Side-chain swaps in a nanobody against a DUF1805 domain-containing protein

The target is a DUF1805 domain-containing protein: MAQVEVEINGKKEQGFEIPLPTAPLVGVYSSNGFVMCGYLNLSAAEKLGVSAAMVKGVKTVDDLLKASIQGMTKKAEEKGVKIGMTGKEALSLLS

The starting nanobody, numbered sequentially along its chain: DVQLVESGGGLVQAGGSLRLSCAASGFTSNSLFTYWGRQAPGKGREWVSFIWIAGDETAYASSVKGRFTISRDNAKNTLYLQMNNLKPEDTALYYCAKFGYRNGKPRLSWGQGTQVTVSS

Co-folded model of the target and the binder:
């Protein structure tokens, strides 16, 4: 697992890139939520009561920050996350 | 906080096997993925093996693929690493970790590790 540090709203947040056989598992998390690649099962995340959002077609943390949000949990939506935002914008709202 | 406790390390001859265990209350609940890492003397941390809880999808570092097997027992809240055909270069402190949620917040948690020493 490669850990990648990123800066969101002046805060240092942690990302991960895990080379799974099918596709890389990519995510970035903050103290109040996270954005992850298409491996994220939104129904499972909803059941866990988390603030999470999903992007698709990403291979790196940088890709994730630029990609468009395609789904999110209710708790993430309550924090202002919307379809079509970038991953970076969503993480700013989840920070 | 989740307390992760590794066990099963020790001294073993090259070609031998060990099975590591990692236990914690609630280890599999609120987890998205768990993994084994290691740190050899004078080297940085290296990931060894990974499991994505929801799909049971696994991955291995190229140096251990075919020799190590990650598994879990949800009933016992335990993560395992079966290590076969051990080599001197496998000597390291082995630790487990998880990424998940606690009280709605994402957390990456680590154990203290268990020492594995492989003699030639």
């Amino acid at each position: 697992m490669a850990q990648v540090e990123v800066e969101i709203n002046g805060k240092k947040e942690q990302g991960f890139e895990i080379p799974l056989p099918t596709a890389p598992l990519v995510g970035v998390y903050s103290s109040n939520g996270f954005v992850m690649c298409g491996y994220l099962n939104l129904s499972a995340a909803e059941k866990l009561g988390v603030s999470a959002a999903m992007v698709k077609g990403v291979k790196t943390v940088d890709d994730l920050l630029k990609a468009s949000i395609q789904g999110m949990t209710k708790k993430a939506e309550e924090k202002g996350v919307k379809i079509g935002m970038t991953g970076k914008e969503a993480l700013s709202l989840l920070s | 906080d989740v307390q992760l406790v590794e066990s099963g390390g020790g001294l073993v001859q090259a070609g031998g096997s060990l099975r590591l265990s990692c236990a914690a209350s609630g280890f599999t609940s609120n987890s998205l993925f768990t993994y084994w890492g290691r740190q050899a003397p004078g080297k940085g941390r290296e990931w060894v093996s990974f499991i994505w809880i929801a799909g049971d999808e696994t991955a291995y570092a190229s140096s251990v693929k075919g020799r190590f097997t990650i598994s879990r027992d949800n009933a016992k809240n335990t993560l395992y690493l079966q290590m076969n055909n051990l080599k001197p270069e496998d000597t390291a402190l082995y630790y487990c970790a998880k990424f998940g949620y606690r009280n709605g917040k994402p957390r990456l948690s680590w154990g203290q590790g268990t020492q594995v020493t492989v003699s030639s």

Every structure, gain and loss described here is a computational estimate rather than a measurement.

The first trial makes three swaps in the binder, Trp52→Tyr and Gly55→Asp in CDR2 and Tyr101→Val in CDR3, and is predicted to bind better than the start. Trp52 lies against the target's Leu25, Met36 and Tyr39, whereas tyrosine keeps Met36 and hydrogen-bonds to the backbone of Tyr39 and Asn41. The smaller Val101 stays on target Val50 and trades Phe34 for Leu48, while Asp55 makes no lasting contact. No single swap can take the credit, and all three enter the reference, the best design so far, on which each new trial is built.

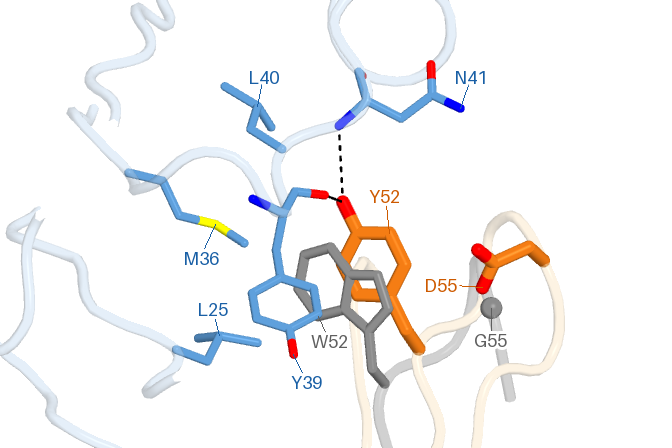
Trp52→Tyr and Gly55→Asp near target Leu25, Met36, Tyr39 and Asn41, with old side chains in gray, new ones in orange and the target's in blue. Dashes in these pictures mark polar contacts in a single prediction; the text counts only contacts that most of the models share.

With Phe99→Arg and Lys105→Ser in CDR3, the second trial scores far below the reference. Phe99 normally sits among the target's aromatic Phe16, Tyr29 and Phe34, and Lys105 touches target Ser31. The variant has no reliable modelled placement on the target, plausibly because arginine brings a charge into a largely nonpolar cluster.

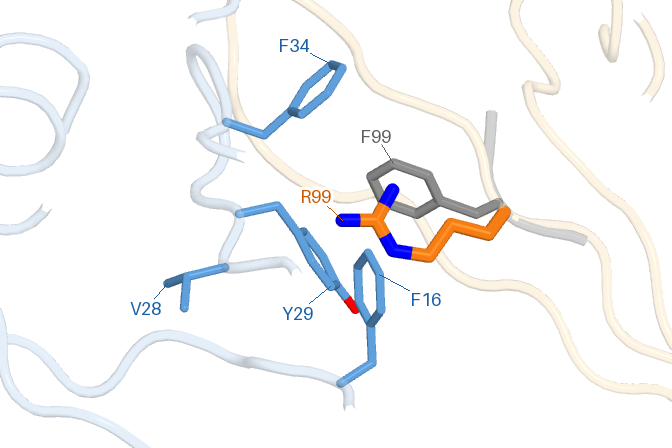
Phe99→Arg laid onto the reference pose, with target Phe16, Tyr29 and Phe34.

The third trial, Thr28→Ile and Thr34→Met in CDR1, outperforms the reference in silico. Neither position holds a steady contact with the target before or after. Elsewhere, binder Leu108 gains target Met1 and binder Asn30 loses target Leu48. These contacts do not explain the gain, which may come indirectly through the loop's shape. Both swaps are kept.

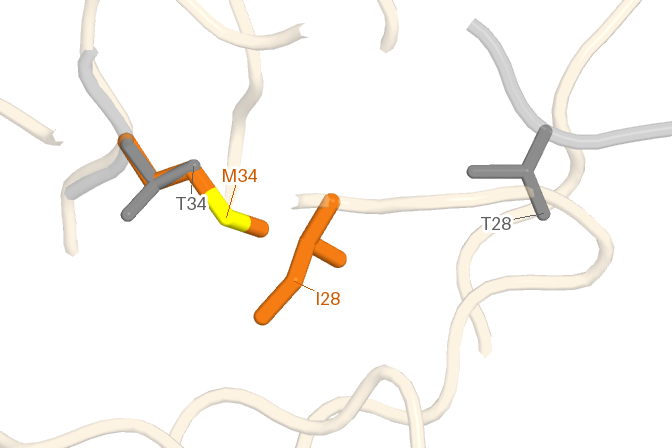
Thr28→Ile and Thr34→Met, with the old binder laid onto the new pose and no target residue near enough to draw.

Tyr52→Trp, Phe99→Leu and Val101→Phe make up the fourth trial, which is predicted to bind far more weakly. In the reference, Tyr52 hydrogen-bonds to the backbone of target Asn41, Phe99 occupies the aromatic cluster, and Val101 meets target Leu48 and Val50. The variant's position is too uncertain to show which of these changes matters most.

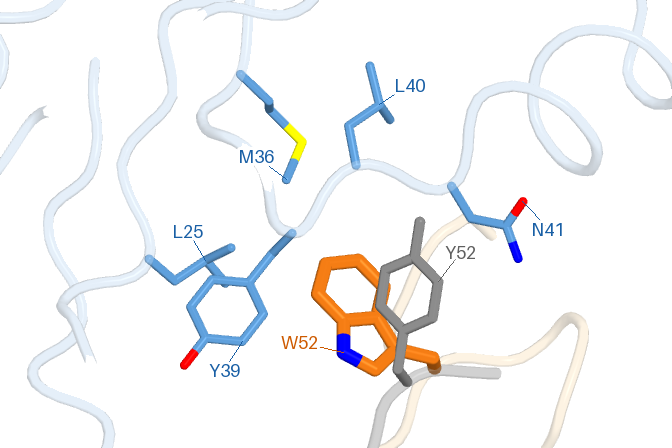
Tyr52→Trp beside target Leu25, Met36, Tyr39 and Asn41.

The fifth trial pairs Leu32→Asn with Phe33→Trp in CDR1 and is far inferior by the score. Leu32 rests on target Phe34 and Leu48, and Phe33 on target Met1, Phe16, Ile18 and Leu25, all of them hydrophobic. No convincing complex emerges after the swaps. Asparagine may be too polar for this surface, tryptophan too large, or both.

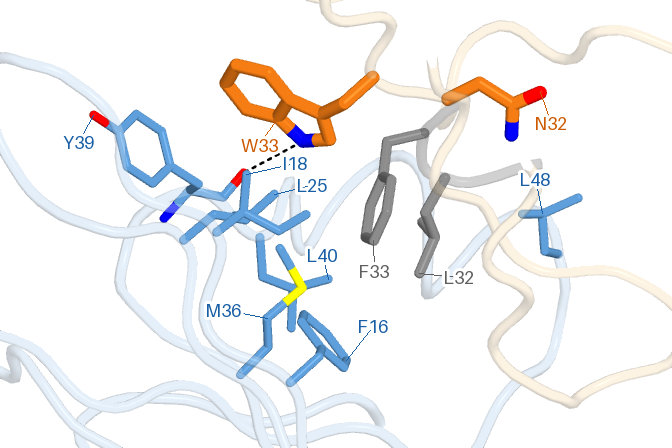
Leu32→Asn and Phe33→Trp among target Phe16, Ile18, Leu25 and Leu48.

In the sixth trial, Phe33→Tyr, Phe50→Met and Val101→Trp together underperform by a wide margin in silico. The reference's Phe33 and Phe50 share the target's Ile18 and Leu25, with Phe50 also covering target Leu20. The swaps add a hydroxyl to one ring, replace the other with a flexible chain, and greatly enlarge position 101. Any of these could disturb the fit, and the variant cannot be placed with confidence.

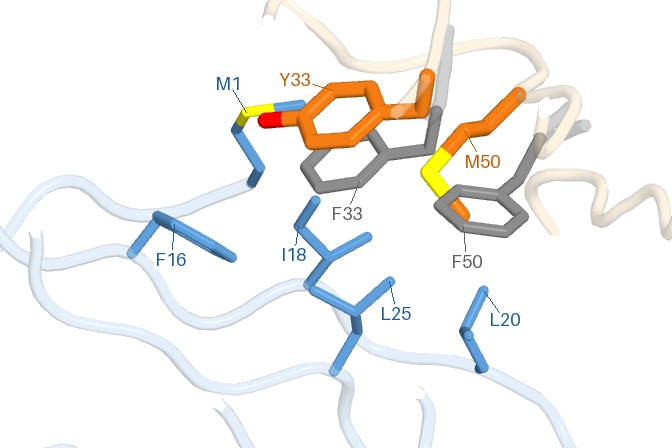
Phe33→Tyr and Phe50→Met with target Phe16, Ile18, Leu20 and Leu25.

Phe33→His alone, the seventh trial, is predicted to bind far worse. Phenylalanine's seat on target Met1, Phe16, Ile18 and Leu25 gives way to a poorly defined complex. Histidine is also a flat ring, but smaller and more polar, and burying its nitrogens without hydrogen-bond partners is costly. The patch seems to need a hydrophobic ring.

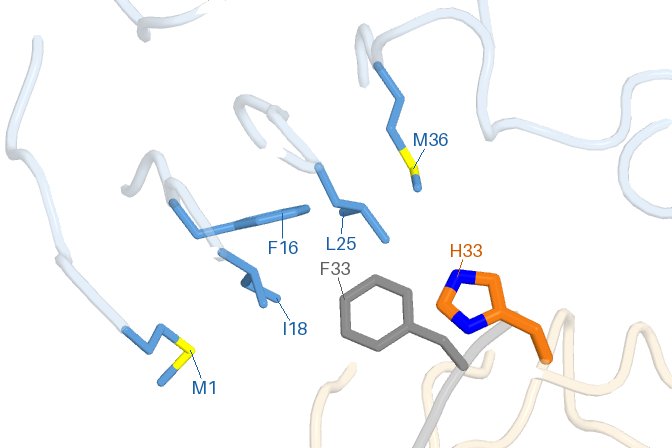
Phe33→His facing target Met1, Phe16, Ile18 and Leu25.

The eighth trial isolates Val101→Phe, and it scores below the reference. The ring retains valine's target partners, Leu48 and Val50, and adds Phe34. However, the binder shifts, and its Leu32 leaves target Phe34 and Leu48 for Met36. The larger residue probably crowds a neighbor off their shared patch, so extra contact at one position can come at a net cost.

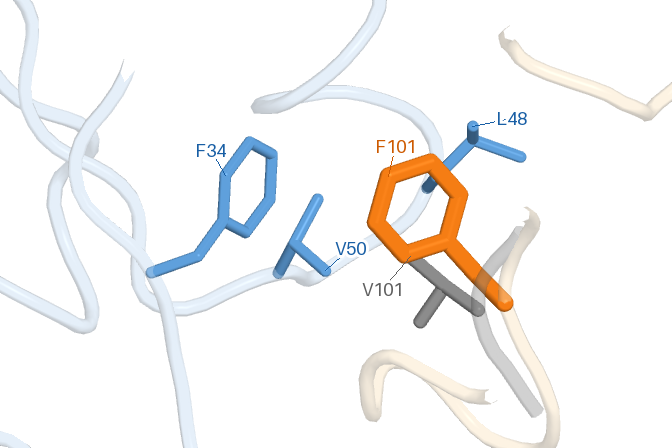
Val101→Phe against target Phe34, Leu48 and Val50.

Combining Tyr52→Asp, Phe99→Leu and Leu108→Met, the ninth trial is predicted to bind much more weakly. Asp52 only grazes target Asn41, without tyrosine's hydrogen bond to its backbone. Leu99 keeps target Phe16 but loses Tyr29 and Phe34, while Met108 stays on target Tyr29 and exchanges Met1 for Phe16. The shorter side chains at 52 and 99 appear unable to span their sites.

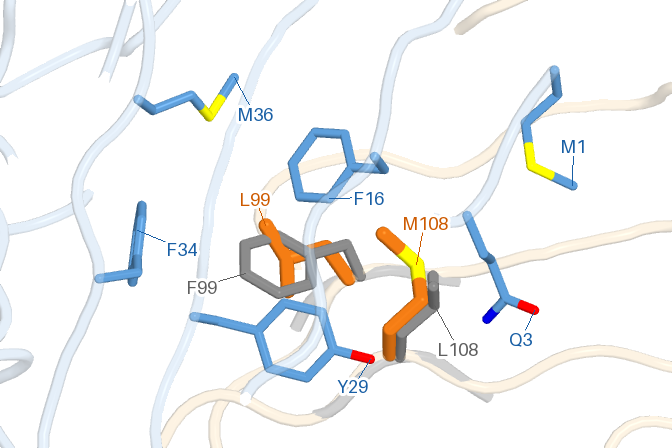
Phe99→Leu and Leu108→Met near target Met1, Phe16, Tyr29 and Phe34.

The tenth trial sets Phe99→Leu alongside Leu108→Ile and scores far below the reference. Both original residues touch target Tyr29, and their replacements yield no dependable bound structure. Every variant lacking Phe99 has fared much worse, which suggests that its ring matters, although each carries other swaps too.

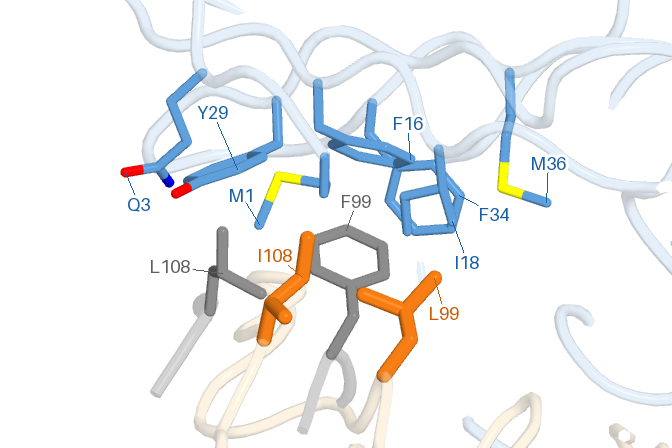
Phe99→Leu and Leu108→Ile with target Met1, Phe16, Tyr29 and Phe34.

With Ala54→Asp in CDR2 and Leu108→Tyr in CDR3, the eleventh trial is predicted to bind more tightly. Alanine hardly reaches target Asn41 and Ala44, whereas aspartate hydrogen-bonds to the former and leans on the latter, although binder Tyr52 stops resting on that asparagine. Tyr108 keeps target Tyr29 and trades Met1 for Phe16, adding a ring to the aromatic cluster. Either change could account for the gain, and both join the reference.

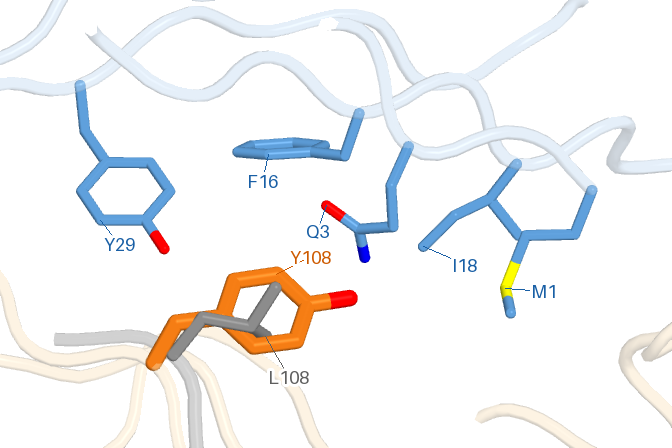
Leu108→Tyr beside target Met1, Phe16 and Tyr29.

The twelfth trial restores two starting residues through Ile28→Thr and Tyr108→Leu, and it underperforms in silico. Position 28 has no stable target partner either way. Leu108 holds target Tyr29 but lacks the contact with Phe16, and the binder's framework Trp47 loses target Ile18. This fits a preference for a ring at 108, though the swap at 28 may contribute.

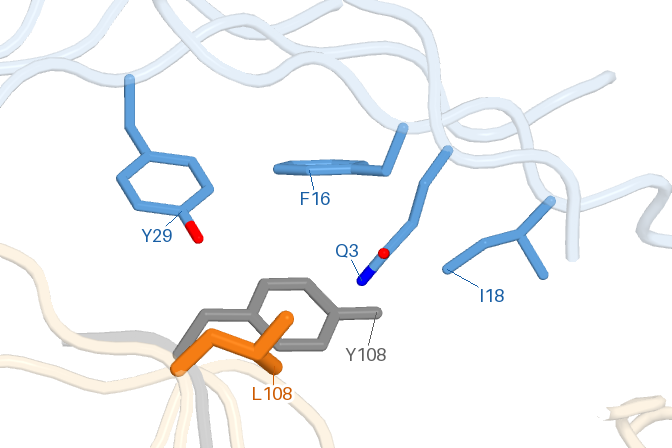
Tyr108→Leu near target Phe16, Ile18 and Tyr29.

Tyr35→Leu with Asp54→Leu, the thirteenth trial, is inferior by the score. Tyr35 covers target Met1 and Ile18, but leucine merely brushes Ile18. Leu54 still touches target Asn41 and Ala44, yet its side chain cannot form aspartate's hydrogen bond. Thinner packing and the missing bond are both plausible causes.

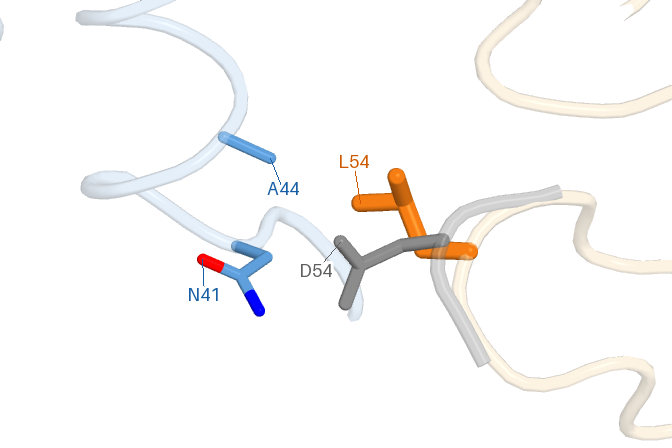
Asp54→Leu next to target Asn41 and Ala44.

The fourteenth trial introduces Leu32→Met and Pro106→Glu and is predicted to bind much worse. Leu32 lies on target Phe34 and Leu48, while Pro106 in CDR3 nestles against target Tyr29 and the stretch from Ser31 to Phe34. The variant finds no well-defined binding position. A flexible, charged glutamate may be a poor substitute for compact proline, though methionine's share is unknown.

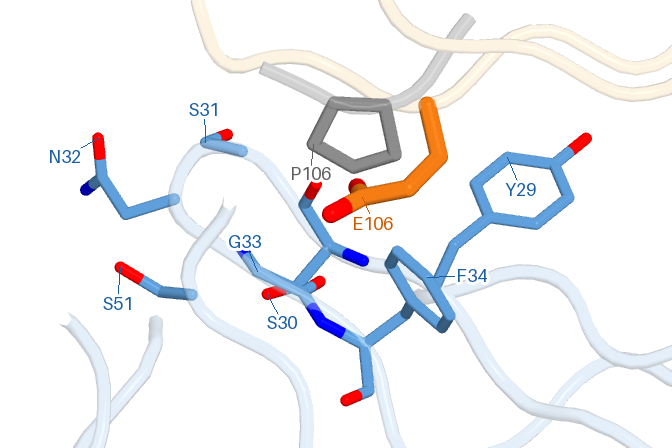
Pro106→Glu along the target segment from Tyr29 to Phe34.

On its own, Pro106→Phe scores far below the reference in the fifteenth trial. Residue 106 now forms a backbone-to-backbone hydrogen bond with target Ser31, keeps Asn32, Gly33 and Phe34, and reaches Val50, but loses Tyr29. The contacts alone hardly explain so large a drop. Proline's rigidity may help hold CDR3 in a shape that suits this site.

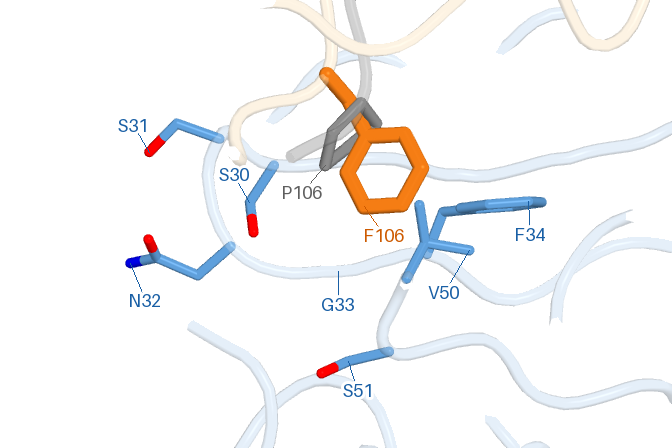
Pro106→Phe with target Ser31, Asn32, Gly33, Phe34 and Val50.

The sixteenth trial makes Tyr52→Trp alone and is superior by the score. Tyrosine's hydrogen bond to the backbone of target Tyr39 is replaced by packing against Leu25 and Tyr39, and binder Phe99 gains target Met36. The broader ring seems to be worth more here than the bond, and it is carried forward. Tryptophan is also the starting residue, so the first trial may have gained despite its removal, and the fourth may have lost through its other swaps.

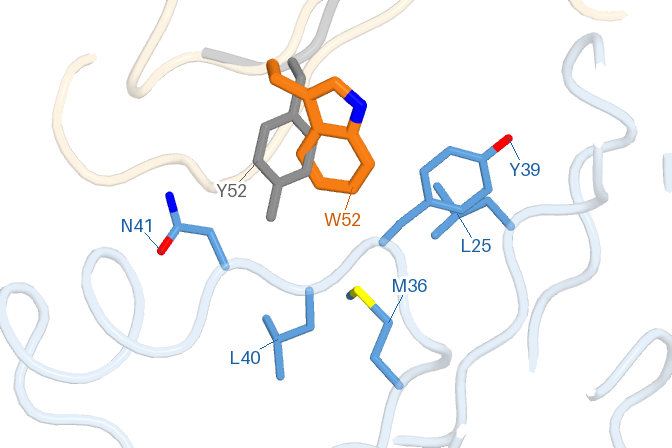
Tyr52→Trp among target Leu25, Met36, Tyr39 and Asn41.

Phe50→Tyr, the seventeenth trial, is predicted to bind more weakly than the new reference. Either ring contacts target Leu20 and Leu25, but with tyrosine, the binder's Trp52 loses its hold on that Leu25. The added hydroxyl may sit poorly between nonpolar surfaces or nudge the neighboring tryptophan.

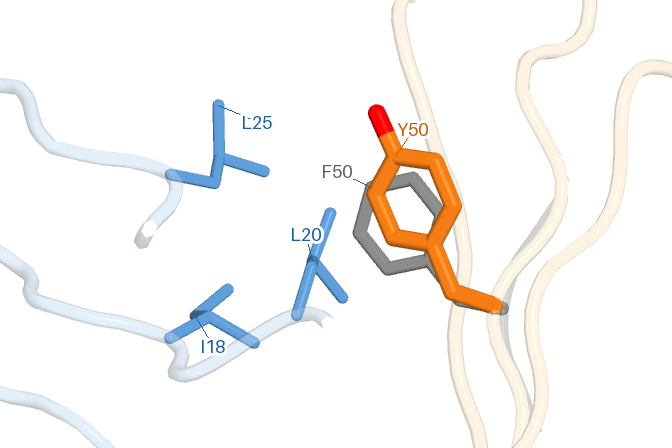
Phe50→Tyr facing target Ile18, Leu20 and Leu25.

In the eighteenth trial, Phe33→Asp and Phe50→Ile underperform heavily in silico. The two original rings together cover target Phe16, Ile18, Leu20 and Leu25, and without them no trustworthy complex is modelled. Aspartate probably suffers from the same mismatch in polarity as histidine, while isoleucine may cover too little of the surface.

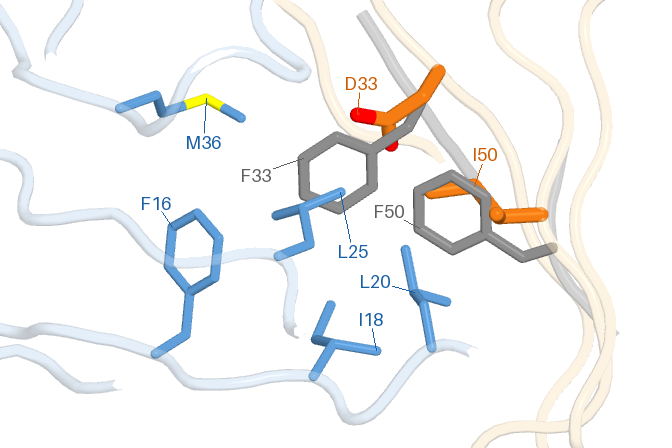
Phe33→Asp and Phe50→Ile with target Phe16, Ile18, Leu20 and Leu25.

The best design overall comes from the sixteenth trial and is predicted to bind far better than the start. It carries Thr28→Ile, Thr34→Met, Ala54→Asp, Gly55→Asp, Tyr101→Val and Leu108→Tyr, and its interface is modelled with confidence.

Its sequence is: DVQLVESGGGLVQAGGSLRLSCAASGFISNSLFMYWGRQAPGKGREWVSFIWIDDDETAYASSVKGRFTISRDNAKNTLYLQMNNLKPEDTALYYCAKFGVRNGKPRYSWGQGTQVTVSS

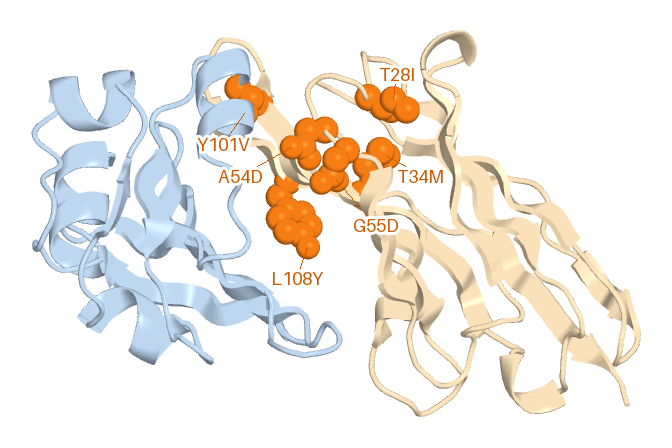
The whole final complex, with the target in pale blue, the binder in pale orange and side chains that differ from the start as orange spheres.

Against this target, the predictions favor hydrophobic rings spread over a broad nonpolar face. Binder Phe33 covers target Phe16, Ile18 and Leu25, Phe50 covers target Leu20 and Leu25, and Trp52 spans target Leu25 and Tyr39. A single-swap comparison supports each of these choices. Phe99 and Tyr108 meet the target's Phe16 and Tyr29, where rings also appear preferable, though that evidence comes from combined swaps. Binder Tyr35 and Trp47 extend the interface over target Met1 and Ile18.

Around those rings, the predictions favor compact side chains: Leu32 and Val101 sharing the patch near target Leu48, rigid Pro106 against the target's Ser31 to Phe34, and a hydrogen-bond acceptor such as Asp54 facing target Asn41. They argue against polar or charged residues at 33, an extra hydroxyl at 50, and bulky rings at 101 or 106. Less directly, they also argue against giving up the ring at 99 for leucine or arginine.